Two neighboring helices of a DNA alkylation repair protein from an Acidobacteriota bacterium pose a mixed chemical problem. Valine, leucine and alanine form a greasy patch, with glutamates and arginines along its edge. A binder has to cover the patch without stripping water from those charges and leaving them unpartnered.

The target sequence: MCFNLFDRTPHAWAKVTQWSSSKDEFVKRTAFALLWSLSVHDKRAGNEPFVQGLVLVERADDDERNFVKKAVNMALRAIGKRNRALNTAAVSVARRLAGSRNATARWVGKDALRETVGRSEETIKRPLTLSAMCCPSQTAPPTP

The starting nanobody, numbered sequentially rather than by an antibody scheme: EVQLVESGGGLVQAGGSLRLSCVASGISIDLDYMAWYRQPPGNERDWVATILHDVTLYADSVKGRFTVSRDNAKNTLYLQMNSLEPEDTATYYCWDLYNQIWGQGTLVTVSS

A model of the two together, with the target as the first chain:
């Protein structure tokens, strides 16, 4: 299921926050999938909402349920790909998670570091559009 | 129950400086997830700056003029505002990103 353009509205950001603390696995996973979608698709948003998104990632770092932890990790990585400032912030979060006593948090952080740290120098020198990422709305390399 | 209390606002001439404080209190206090916002008269609340762990991010309109810092021993977040302009006139709020709690605000007025 692809997230549509309505995901960039103020309502979408409110739902990310509201659903990210849900006890329901599907609802909580959807919060982070929505955060991921906003990170990838909302080209107009500034840094502020994504810094809030990184805090939500940290608050969910100990959720061991498979769909939740994968969505949390995907959102963390996607925020880190937006620009240099958000990459620096995402790396800071990932490093703290990687040092956590919680095994799930360590996995989320270490997995993100393998991509996010290796990509910070490369992202600056190579536009994100050069990375072939699999997404139904972005299955082909983005072109004008 | 996290509580945030801002202080240090006031009237200052253009070109001047002012330091705002935000004292945090409550059961769980964490200055690693803090932000400053401002609301100019008659306008929406605007983001100013955020501290996330060892990283600080600023809105373009304040870069180079404003500095966020913290003193964890005093549970206090600071906003140092230099080279103030009339457009910086606003009520300034601190925001706890983790607990999602606003302070009450402190008014800054920059006169020409």
């Amino acid at each position: 299921m692809c997230f549509n353009l309505f995901d960039r509205t103020p309502h979408a950001w409110a739902k990310v926050t509201q659903w990210s603390s849900s006890k329901d696995e599907f609802v909580k996973r959807t919060a982070f999938a929505l955060l991921w979608s906003l990170s990838v698709h909302d080209k107009r948003a500034g840094n502020e909402p994504f810094v809030q998104g990184l805090v939500l990632v940290e608050r969910a770092d100990d959720d061991e349920r498979n769909f939740v932890k994968k969505a949390v990790n995907m959102a963390l990585r996607a925020i880190g790909k937006r620009n240099r400032a958000l990459n620096t912030a995402a790396v800071s979060v990932a490093r703290r998670l990687a040092g956590s006593r919680n095994a799930t948090a360590r996995w989320v952080g270490k997995d993100a570091l393998r991509e996010t740290v290796g990509r910070s120098e490369e992202t600056i020198k190579r536009p994100l559009t050069l990375s072939a990422m699999c997404c139904p709305s972005q299955t082909a390399p983005p072109t004008p | 129950e996290v509580q945030l209390v801002e202080s240090g606002g006031g009237l200052v001439q253009a070109g001047g400086s002012l330091r705002l404080s935000c004292v945090a209190s409550g059961i769980s206090i964490d200055l690693d997830y803090m932000a400053w916002y401002r609301q100019p008269p008659g306008n929406e609340r605007d983001w100013v700056a955020t501290i996330l762990h060892d990283v600080t991010l600023y809105a373009d309109s304040v870069k180079g003029r404003f500095t966020v810092s913290r003193d964890n021993a005093k549970n206090t977040l600071y906003l140092q505002m230099n080279s103030l302009e009339p457009e910086d006139t606003a009520t300034y709020y601190c925001w706890d990103l983790y607990n999602q709690i606003w302070g009450q605000g402190t008014l800054v007025t920059v006169s020409s």

All structures and outcomes here come from computation, and none from experiment.

At the start, the binder's CDR2 loop lies across the greasy patch, while CDR3 meets the target's Gln52, Val55 and Arg59. In CDR1, Asp32 forms a salt bridge with target Arg96, and the framework's Tyr37 and Trp47 rest against target Glu48. Each mutant is built on the best design so far and compared with it, and substitutions are always in the binder.

The first mutant is Tyr33Arg + Val55Ala + Gln100Arg. Tyr33 in CDR1 touches target Val55 and hydrogen-bonds to Glu58, the binder's own Val55 in CDR2 sits on target Thr88 and Ala89, and Gln100 in CDR3 only grazes the surface. The combination is computed to be favorable, and all three substitutions carry forward. Arg33 keeps the valine contact and forms a salt bridge with target Glu58, though it also nears the positive Arg96. Ala55 retains both its partners, and binder His53 gains contact with target Ser92. The new charge pair is a plausible contributor, but its effect cannot be separated from the others.

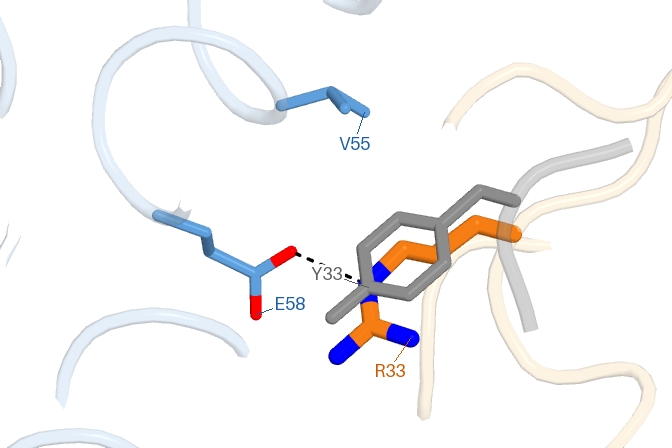
Tyr33Arg, with the old side chain in gray, the new one in orange and the target's Val55 and Glu58 in blue. These views use one predicted model apiece and draw its polar contacts as dashes; the description keeps to bonds found in a majority of the models.

Leu57Met alters a CDR2 leucine that lies against the target's Asn47, Val51 and Ala85. It is computed to be unfavorable. Methionine keeps those contacts and even reaches target Leu86, so lost contact is not the explanation. Holding a more flexible chain still may cost more than the extra reach returns.

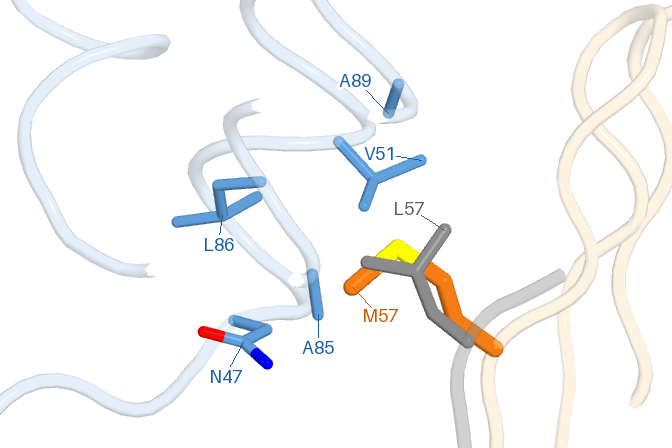
Leu57Met among target Asn47, Val51, Ala85, Leu86 and Ala89.

Ile29Ala trims a CDR1 residue that has no stable contact with the target. The computed effect is neutral, so isoleucine stays. Alanine makes no lasting contact either, as expected outside the interface, and binder Leu57 slips off target Asn47 at no evident cost.

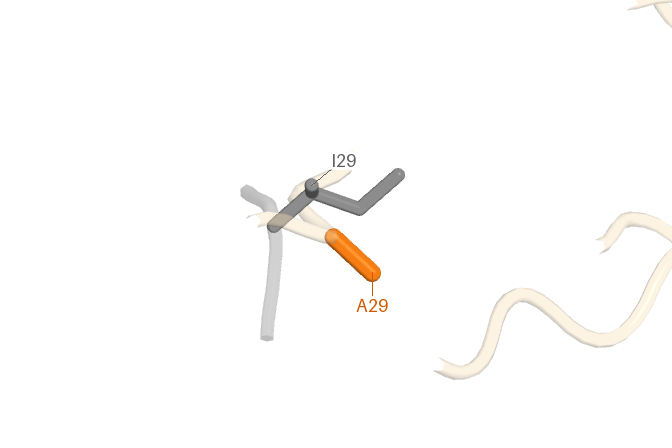
Ile29Ala, with no target residue near enough to show.

Asp30Ser + Arg33Ile + Tyr98Trp spans two loops. In CDR1, Asp30 brushes target Arg96 and Arg33 pairs with target Glu58. In CDR3, Tyr98 leans on target Val55 and Arg59, with a backbone hydrogen bond to the latter. This mutant is computed to be strongly unfavorable. It cannot be placed reliably on the target, so there are no new contacts to inspect and no single substitution to blame.

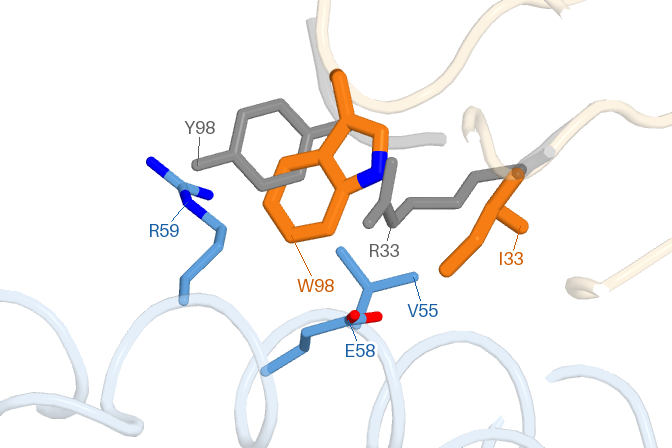
Tyr98Trp and Arg33Ile beside target Val55, Glu58 and Arg59.

Arg100Lys exchanges positive side chains at a CDR3 position that just reaches target Thr17. The swap is computed to make little difference and is not kept. Lysine skims the same threonine, presumably too lightly for its different shape to matter.

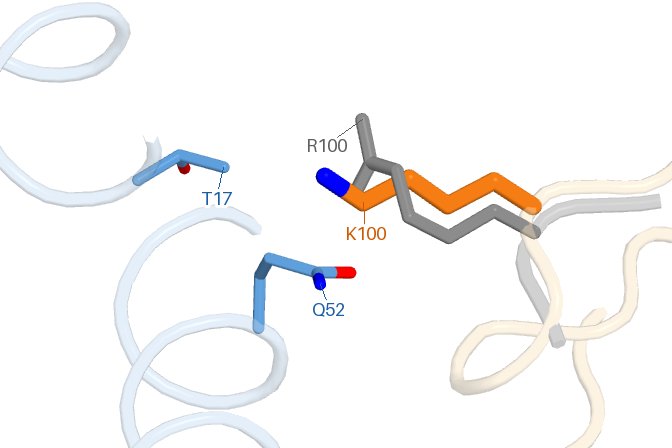
Arg100Lys near target Thr17 and Gln52.

Ala55Tyr puts an aromatic ring where the binder has a methyl group against target Thr88 and Ala89. The computed result is strongly unfavorable, with no dependable binding arrangement. The loop probably sits too close to the helix here to fit a large, rigid ring.

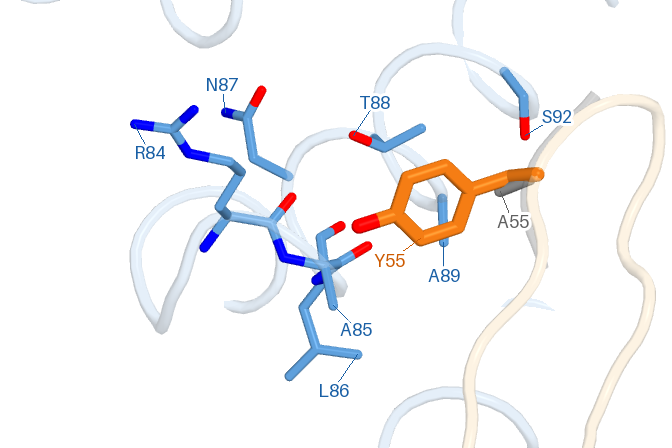
Ala55Tyr, overlaid on the earlier design's pose, by target Ala85, Thr88, Ala89 and Ser92.

Leu97Gly removes the CDR3 side chain that covers target Gln52 and Val55. This too is computed to be strongly unfavorable, and the model no longer settles on a complex. Glycine gives up nonpolar surface and loosens the backbone, and either could account for the loss.

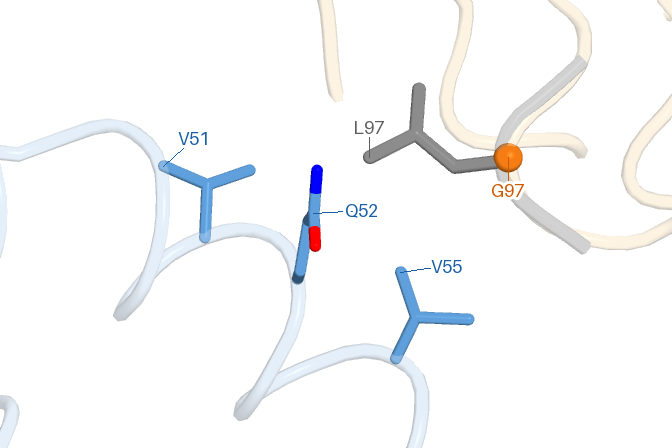
Leu97Gly, overlaid on the earlier pose, facing target Val51, Gln52 and Val55.

Arg33Lys + Leu97Phe + Arg100Tyr changes that same leucine, along with the arginine paired with target Glu58 and the one near target Thr17. Together they are computed to be unfavorable. Phe97 adds target Val51 and a backbone hydrogen bond to Arg59, which the binder's Tyr100 also touches. Lys33 keeps the salt bridge but leaves target Val55, and binder His53 loses its hold on target Ser92 and Arg96. The losses in CDR1 and CDR2 may outweigh the gains in CDR3.

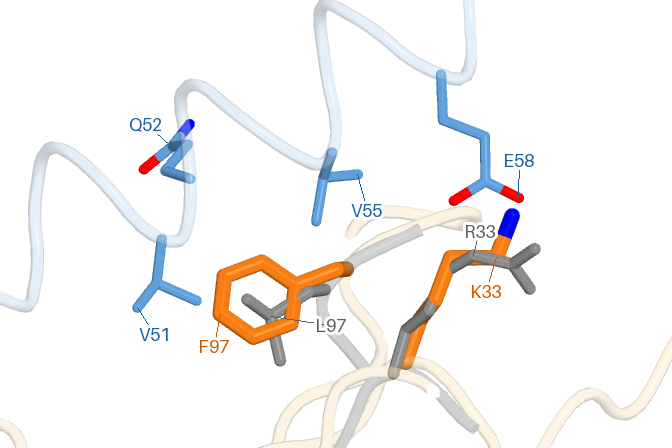
Leu97Phe and Arg33Lys with target Val51, Gln52, Val55 and Glu58.

Asp30Ser + Arg33Ile + Leu97Met revisits the CDR1 residues by target Arg96 and Glu58, together with the leucine on target Gln52 and Val55. The mutant computes as neutral and is set aside. Ile33 touches target Val55 but cannot form a salt bridge, while Met97 extends to target Val51. Either the bridge is dispensable or the added nonpolar contact makes up for it.

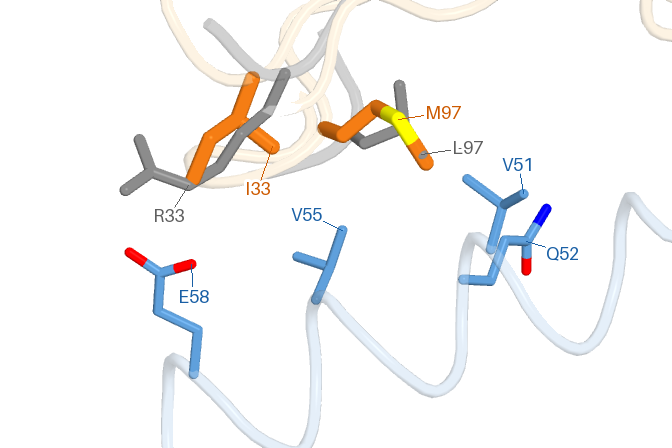
Leu97Met and Arg33Ile against target Val51, Gln52, Val55 and Glu58.

Asp54Ile + Leu97Ile + Tyr98Lys replaces a CDR2 aspartate that grazes target Ser92 and both CDR3 residues lying over target Val55. The outcome is computed to be strongly unfavorable, and no trustworthy complex emerges. Lysine might be repelled by target Arg59, and isoleucine's branch near the backbone might fit poorly, but neither idea is tested alone.

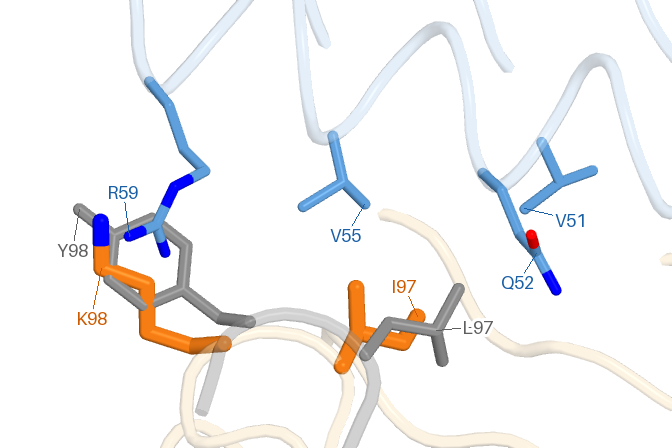
Leu97Ile and Tyr98Lys, overlaid on the earlier pose, with target Val51, Gln52, Val55 and Arg59.

Ala55Leu enlarges the CDR2 side chain facing target Thr88 and Ala89. Computation finds essentially no change, and alanine remains. Leucine touches the same pair, but nearby binder residues lose contacts with target Val51, Ser92 and Val93. The loop seems to accommodate an aliphatic chain by shifting, with no net benefit.

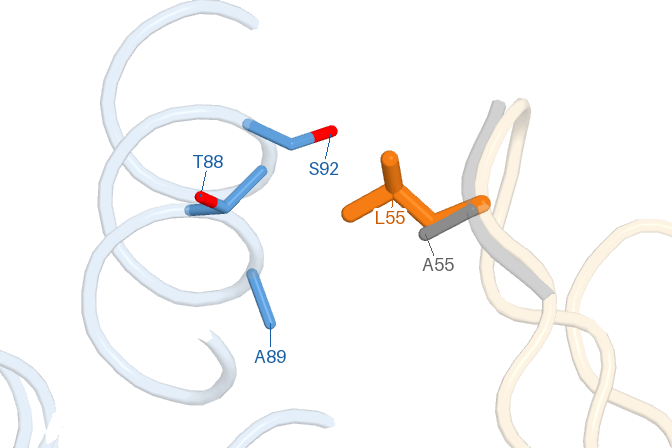
Ala55Leu, with the old binder overlaid on the new pose, by target Thr88, Ala89 and Ser92.

Leu52Met changes the CDR2 residue that spans the helices by touching target Leu54 and Val93. Its computed effect is unfavorable. Methionine contacts the target's Val51, Leu54 and Val55, all on one helix, and gives up Val93 on the other. That suggests value in a side chain that engages both.

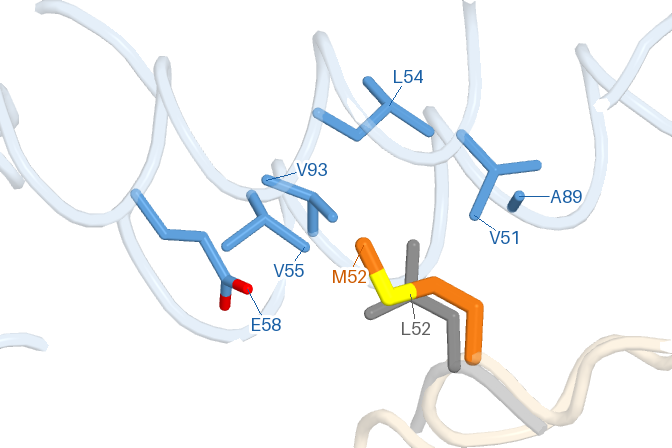
Leu52Met amid target Val51, Leu54, Val55 and Val93.

Leu52Trp + Leu97His + Arg100Ser replaces that bridging leucine, the leucine on target Gln52 and Val55, and the arginine near target Thr17. The set is computed to be strongly unfavorable, leaving the binder's position uncertain. Tryptophan may be too bulky between the helices, or histidine too polar to cover a valine.

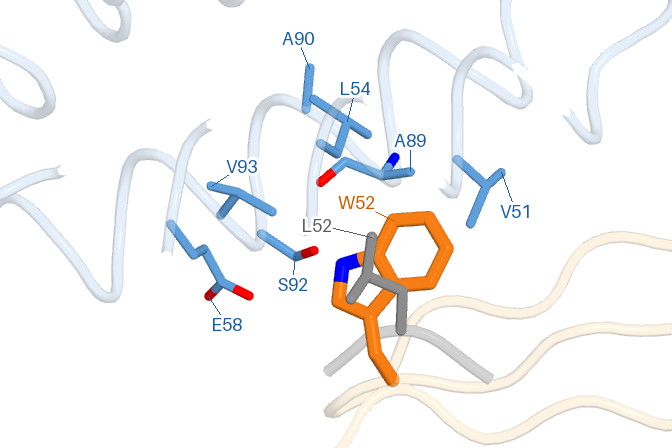
Leu52Trp, overlaid on the earlier pose, near target Val51, Leu54, Ala89 and Val93.

Tyr98Trp now comes alone, at the CDR3 position resting on target Val55 and Arg59. It is computed to be favorable and joins the best design so far. Tryptophan keeps the backbone hydrogen bond and lies against target Glu58 and Arg59, while binder Leu57 trades target Asn47 for Ala89. The broader ring probably covers the long charged side chains better. The same substitution was part of a strongly unfavorable mutant with Asp30Ser + Arg33Ile, so a group's result can hide a useful member.

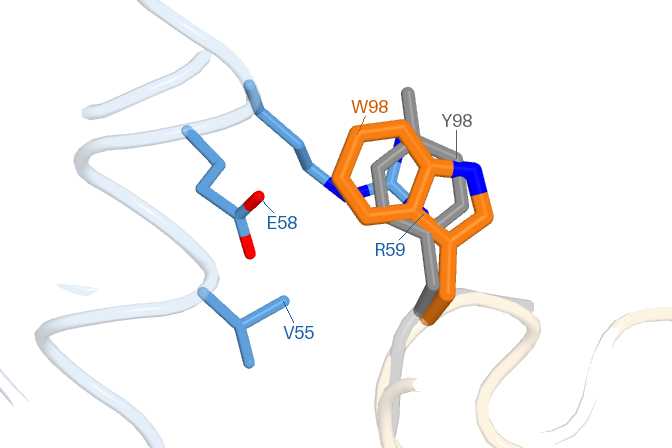
Tyr98Trp next to target Val55, Glu58 and Arg59.

Arg33Lys + Leu52Tyr + Ala55Thr alters the partner of target Glu58, the bridging leucine (whose backbone now also hydrogen-bonds to target Ser92), and the alanine on target Thr88 and Ala89. This trio is computed to be strongly unfavorable, with no credible placement on the target. Two new hydroxyls and a ring may be too much for the greasy patch, although the lysine could contribute too.

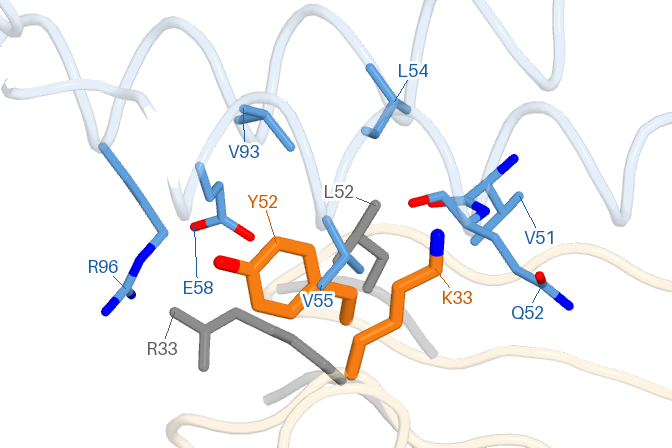
Leu52Tyr and Arg33Lys, overlaid on the earlier pose, with target Leu54, Glu58, Val93 and Arg96.

Arg33Ser + Leu97Met + Trp98Asn changes residues that between them cover target Gln52, Val55, Glu58 and Arg59. The computed outcome is unfavorable. Met97 again reaches target Val51, but Ser33 hardly meets the target and Asn98 keeps only the backbone hydrogen bond. Binder Asp32 also loses its salt bridge to target Arg96. The two short side chains likely leave too much of the charged edge unengaged.

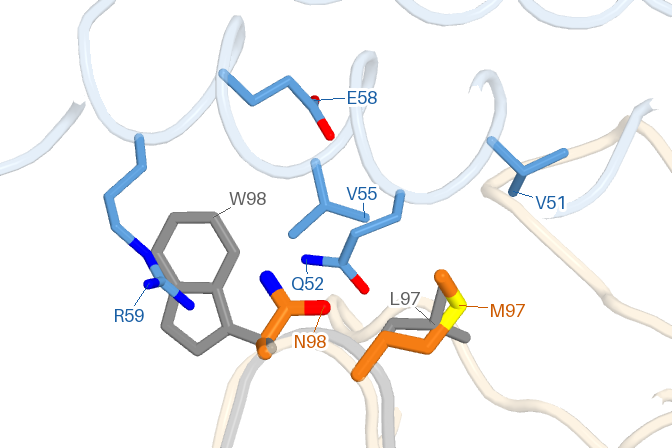
Leu97Met and Trp98Asn along target Val51, Gln52, Val55, Glu58 and Arg59.

Asp54Ser removes a negative charge from CDR2, where the aspartate lightly touches target Ser92. It is computed to be neutral and is not adopted. Serine's contact is just as faint, suggesting that the charge does little here.

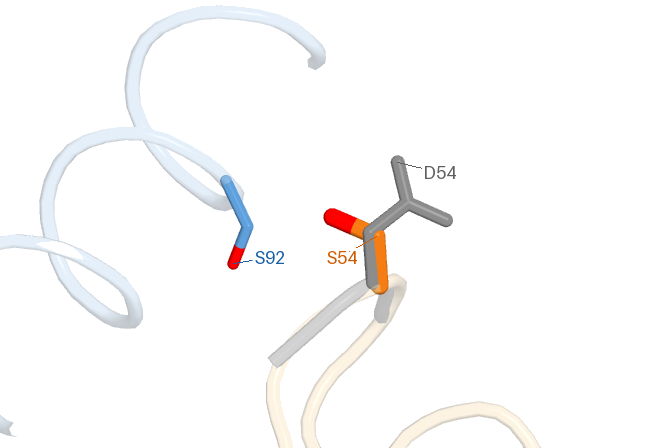
Asp54Ser beside target Ser92.

The best design overall carries Tyr33Arg + Val55Ala + Tyr98Trp + Gln100Arg and is computed to be far more favorable than the start.

Its sequence: EVQLVESGGGLVQAGGSLRLSCVASGISIDLDRMAWYRQPPGNERDWVATILHDATLYADSVKGRFTVSRDNAKNTLYLQMNSLEPEDTATYYCWDLWNRIWGQGTLVTVSS

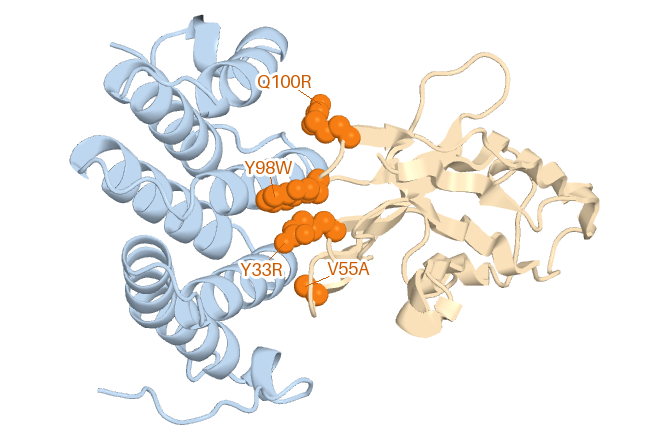
The final complex, with the target in pale blue, the binder in pale orange and side chains that differ from the start as orange spheres.

Against this target, the predictions favor aliphatic side chains of moderate size over the greasy patch. The binder's Leu52 bridges the helices and Leu57 lies alongside it, and methionine is poorer at both. Binder position 55 accepts alanine or leucine but not tyrosine. Position 97 appears to need a nonpolar side chain such as leucine, with methionine tolerated in one combination.

At the charged edge, the clearest predicted gain is tryptophan at binder position 98, lying on target Glu58 and Arg59. Arginine at binder position 33 pairs with that glutamate, though its benefit is never isolated. The binder's Asp32, Tyr37 and His53 supply further polar contacts, and Trp47 and Thr50 add packing, but none of these is varied. Binder positions 29, 54 and 100 are indifferent to the single substitutions tried. The predictions argue against glycine at 97 and a ring at 55 and, less certainly because they appear only in combinations, against aromatic residues at 52 and lysine or a short polar side chain at 98.